Scientist: How does the starting minibinder sit on its target, Pathogenicity island protein?

Target sequence: MQQEQDQSLKLVKLQLKYHNLSGQIEAYDKSLKEIRYTRDLYNKYLSMNNEDAFAGLEMVEDEITDKLRSAIKEFQKVVKALDKLNGVESDNKVTDLTEWRKVNQ

Starting design: MSEEELVEELKRMVEEAIEEARREIRSGSFTIGSLLSFLSVFHRVFEIARERGVLDAVADALRSFQDVFPEIRR

Colleague: Its second helix lies along target residues including E34, T38 and L41, while its third runs past target Y42 and L46 toward V60. All structures and outcomes here are computed, not measured. Each round is compared with the best design so far, the parent sequence.

Scientist: What is the predicted binding consequence of L39E with L62R?

Colleague: Decline, and a large one. Binder L39 in helix 2 rests against target E34, I35 and T38, while L62 in helix 3 meets target L46 and makes a backbone hydrogen bond to target Y42. The variant cannot be placed reliably, probably because one or both charges land where a nonpolar side chain fits.

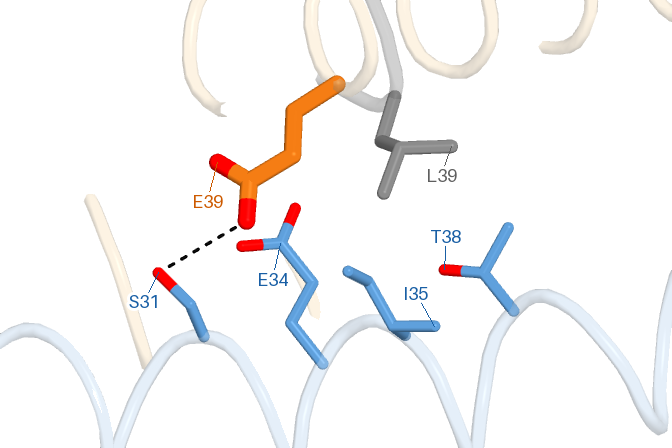
L39E is shown near target S31, E34, I35 and T38, with the old side chain gray, the new one orange and target residues blue. Here and below, any dashes link polar atoms that lie close in one sampled model; the text follows the consensus of the predictions, so the two can differ.

Scientist: Is the binder worse than the parent sequence after I32L and F46V?

Colleague: No, it is predicted to bind better. In helix 2, L32 keeps target Y28 and I64 and adds A27 and S31. The smaller V46 keeps target L41 but gives up Y45, which binder L55 picks up. Leucine's shape may fit better, though neither substitution is tested alone. Both carry forward.

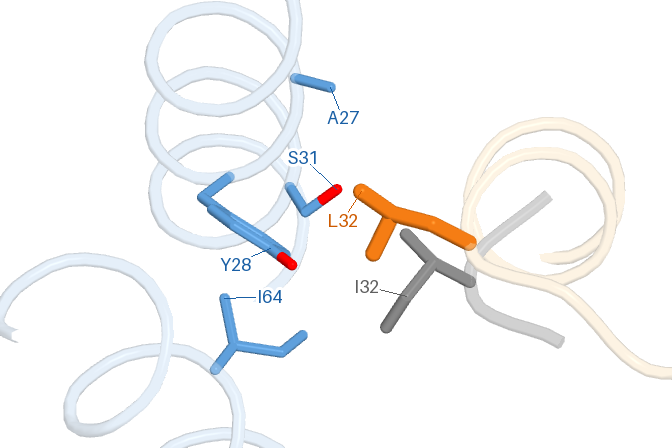
I32L is shown with target A27, Y28, S31 and I64.

Scientist: I'm deciding whether to order F42D with R63A. Does it bind better or worse?

Colleague: Far worse; predicted binding drops sharply, and no dependable placement emerges. Binder F42 ordinarily sits among target T38, L41, Y42 and L46, largely nonpolar company that likely suits aspartate poorly. Alanine also cannot make binder R63's hydrogen bond to the target L46 backbone.

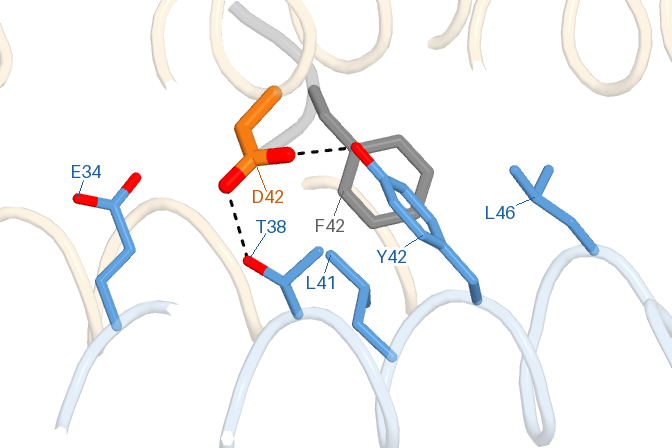
F42D is shown with target T38, L41, Y42 and L46.

Scientist: What verdict describes the effect of R63I with Q66M?

Colleague: None; modelled binding is about the same. Binder I63 trades that hydrogen bond for contact with target Y42. M66 reaches target L57 but loses M48 and the backbone hydrogen bond to Y42. Gains and losses may cancel, and the parent sequence stays.

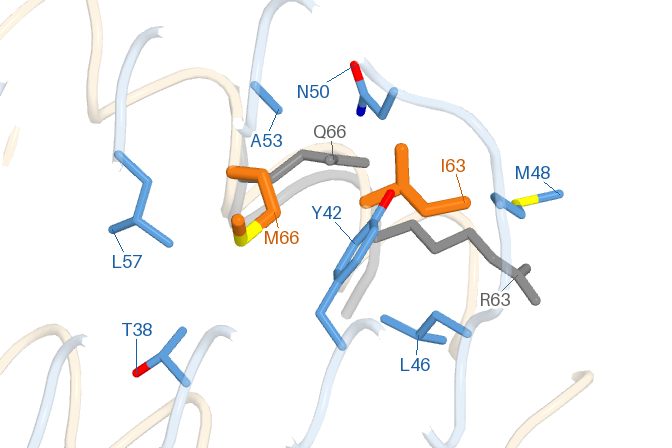
R63I and Q66M are shown with target Y42, L46, A53 and L57.

Scientist: Do L32A and L35F make it a worse binder?

Colleague: Yes, much worse in the prediction. Binder A32 has no stable partner, whereas leucine spans target A27, Y28, S31 and I64. F35 engages target I35 and V60, which L35 only grazes, but apparently cannot compensate.

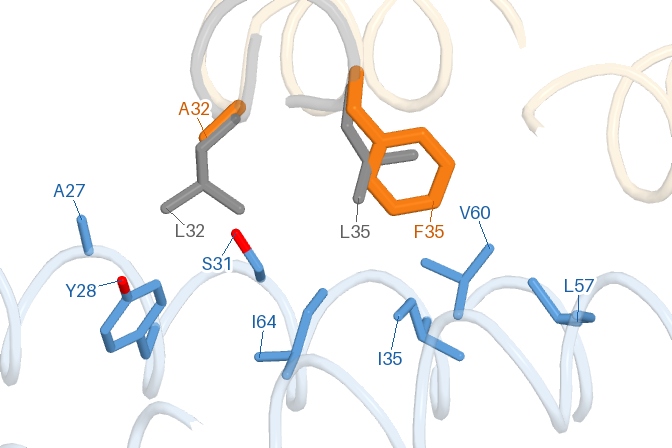
L32A and L35F are shown with target Y28, I35, V60 and I64.

Scientist: If I order Q66M with D67G, should I expect better or worse binding?

Colleague: Better; predicted binding improves. Binder M66 keeps target Y42 and exchanges M48 and A53 for F54 and L57, plausible partners for a flexible, nonpolar side chain. Binder D67 only brushes target N50, and glycine makes no lasting contact. Since Q66M brings no gain alongside R63I, the credit belongs to this pair, which joins the parent sequence.

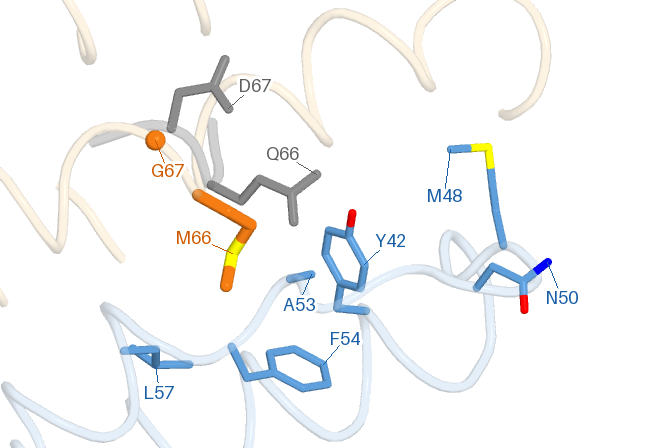
Q66M and D67G are shown with target Y42, N50, F54 and L57.

Scientist: How would you sum up R50V with I72L?

Colleague: A predicted decline. Binder position 50, in helix 2, touches target Y45 either way, and position 72, in helix 3, still only skims target V60. The contacts don't explain this result.

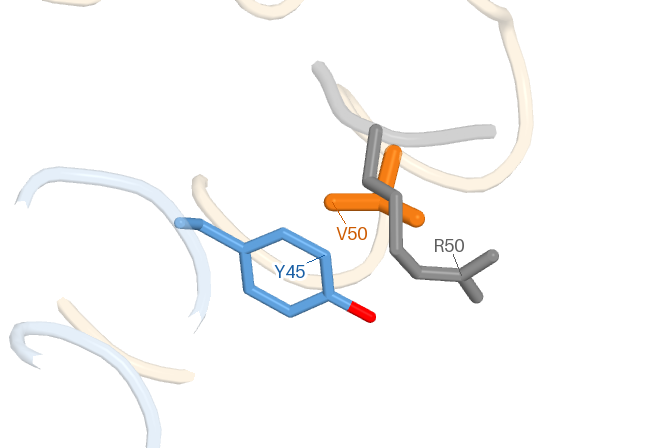
R50V is shown with target Y45.

Scientist: Is A59E with I72L worse than the parent sequence?

Colleague: Yes, it is modelled to bind worse. Binder E59 and L72 make fuller contact with target L46 and V60, respectively. However, binder R63 loses its hold on target Y42 and L46, including the hydrogen bond. The glutamate, one helical turn away, may draw the arginine aside.

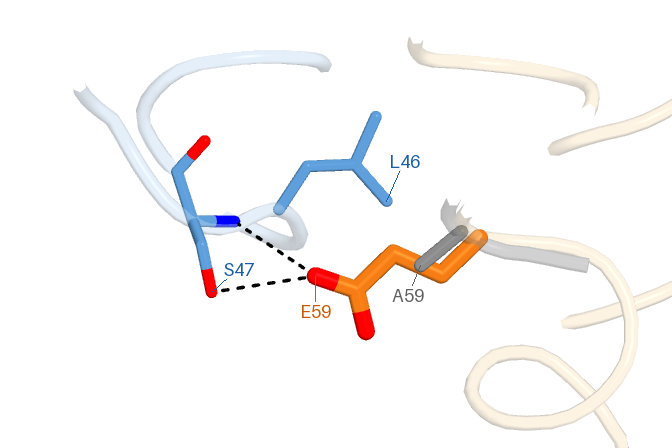
A59E is shown with target L46 and S47.

Scientist: I'm considering ordering L62G with I72F. Better or worse?

Colleague: Worse; expected binding drops. Binder F72 settles against target V60, but G62 hardly reaches target L46, which leucine covers. Binder R63 again disengages from target Y42 and L46. Glycine removes nonpolar surface and may also loosen helix 3.

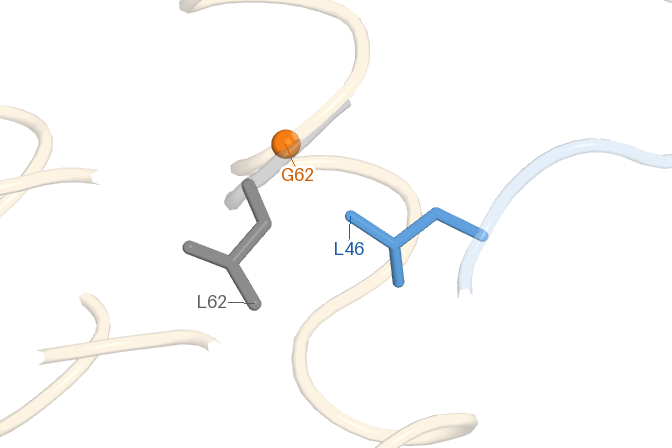
L62G is shown with target L46.

Scientist: What follows from A59E with P70G?

Colleague: Decline, as computed. Binder E59 again meets target L46 while R63 lets go of it. Binder P70 rests on target G56, whereas glycine merely grazes D52, and binder F69 loses target V60. Either substitution could be responsible.

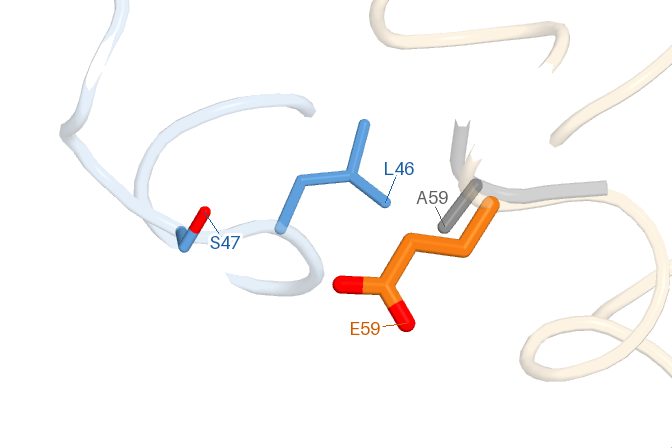
A59E is shown beside target L46 and S47.

Scientist: Does binding suffer after H43I and F69L?

Colleague: Yes, the predicted loss is large. Binder H43 hydrogen-bonds to target T38 and to both the side chain and backbone of E34. Isoleucine keeps much of the packing, but its side chain cannot form those bonds. Binder L69 retains target G56 and L57 but misses V60. A new hydrogen bond from binder S40 to target E34 is apparently not enough.

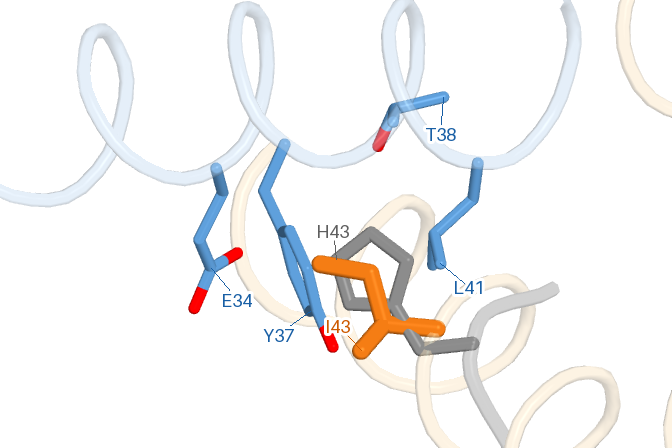
H43I is shown with target E34, Y37, T38 and L41.

Scientist: Suppose I order A59W with M66V. Does it bind better or worse?

Colleague: Much worse, by prediction. Binder W59 spreads over target L46, S47 and M48, but V66 loses target F54 and L57, touching Y42 and A53 instead. Short, branched valine probably lacks methionine's reach. Binder L32 and V46 also lose contacts, so the disturbance extends to helix 2.

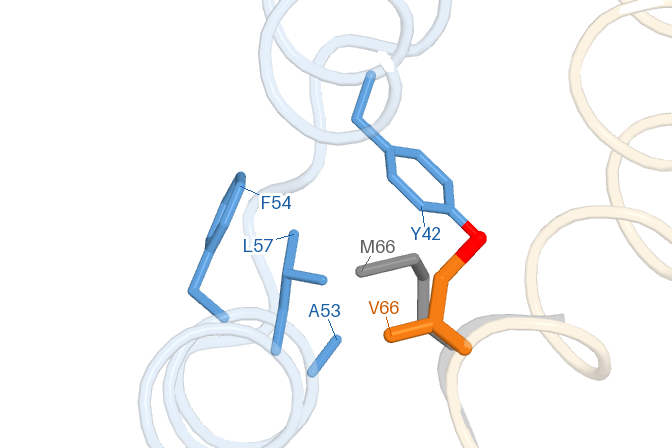
M66V is shown with target Y42, A53, F54 and L57.

Scientist: What is the short verdict on F69I with R73L?

Colleague: A steep decline in modelled binding. Binder L73 adds target G56 and V60 to the existing M59 contact, but I69 loses target V60, and binder P70 and R63 also shed contacts. As with F69L, a smaller aliphatic side chain may be a poor replacement for the ring.

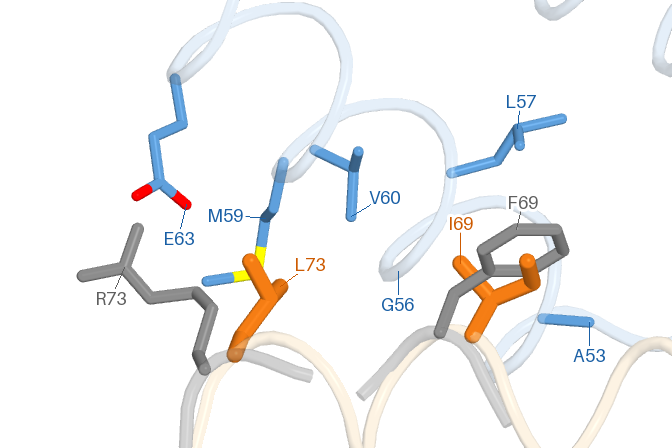
F69I and R73L are shown with target G56, L57, M59 and V60.

Scientist: Is the binder worse after H43R and I72A?

Colleague: Yes, it is expected to bind worse. Binder R43 still lies against target Y37 and L41, but the hydrogen bonds to E34 and T38 disappear. Opposite charges alone evidently don't ensure pairing with target E34. Binder A72 meets target M59, where isoleucine brushes V60.

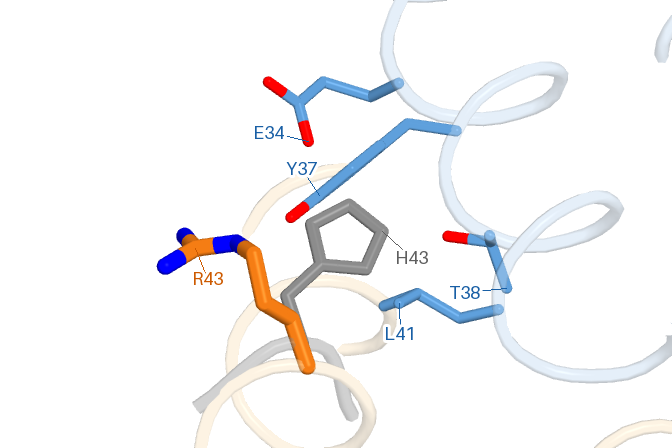
H43R is shown with target E34, Y37, T38 and L41.

Scientist: Before I order L36Q with L39N, how does it compare with the parent sequence?

Colleague: Far worse; predicted binding falls and the binder shifts position. Its Q36 keeps target E34 but loses K30 and S31. Binder N39 hydrogen-bonds to target T38, giving up leucine's packing against E34, I35 and T38. As with L39E, polarity seems a poor trade for nonpolar bulk here.

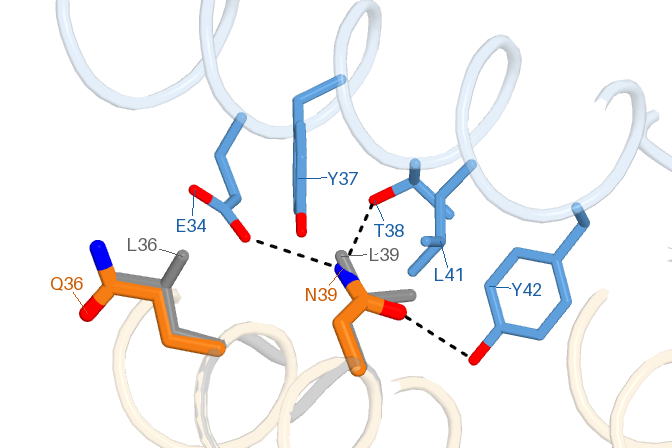
L36Q and L39N are shown near target E34, Y37 and T38, with the old binder overlaid on the new pose.

Scientist: Can you give the effect of L36M with R50I?

Colleague: None; computed binding is about level. Binder M36 meets target K30, S31 and E34 just as leucine does, and I50 keeps target Y45, although binder V46 loses it. The largely preserved packing may explain the tolerance. Neither substitution carries forward.

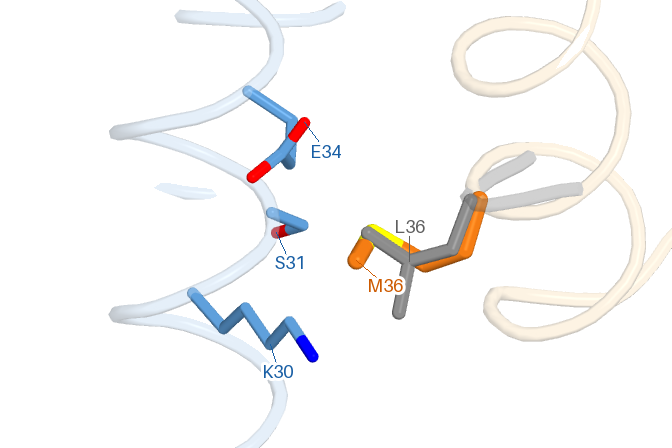
L36M is shown with target K30, S31 and E34.

Scientist: Which design is best overall?

Colleague: The one carrying I32L, F46V, Q66M and D67G, which is predicted to bind far better than the start, with a confidently modelled interface.

Its sequence is: MSEEELVEELKRMVEEAIEEARREIRSGSFTLGSLLSFLSVFHRVVEIARERGVLDAVADALRSFMGVFPEIRR

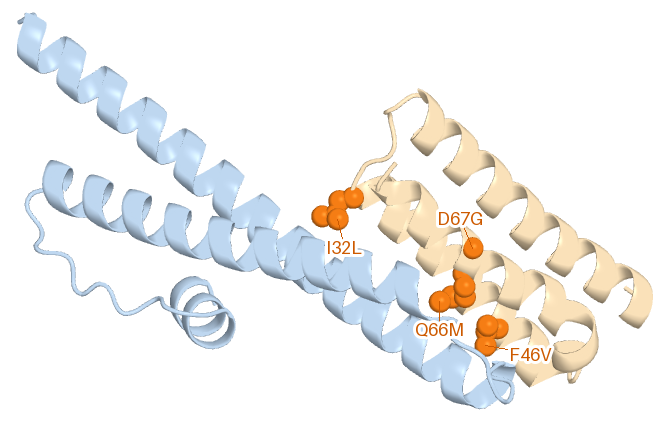
The whole final complex is shown with the target pale blue, the binder pale orange and side chains that differ from the start as orange spheres.

Scientist: So what does this target want from a binder?

Colleague: The predictions favor nonpolar packing along two helices, with a few well-placed hydrogen bonds. Because the substitutions come in pairs, each position's preference is an inference.

On binder helix 2, they favor leucine at 32 against target Y28 and I64, leucine or methionine at 36, leucine at 39 against target I35, and phenylalanine at 42 among target L41, Y42 and L46. Histidine at 43 supplies the hydrogen bonds to target E34 and T38, and valine suffices at binder position 46.

On helix 3, they favor leucine at 62 and arginine at 63 to hold target L46 by side chain and backbone, methionine at 66 reaching target F54 and L57, accompanied by glycine at 67, and phenylalanine at 69 spanning target G56, L57 and V60.

They disfavor charged or polar replacements at binder positions 39, 42 and 62, smaller side chains at 32, 62, 66 and 69, isoleucine or arginine at 43, and glutamate at 59. Extra contact at binder positions 35, 59, 72 or 73 brings no predicted gain when that central packing and hydrogen bonding give way.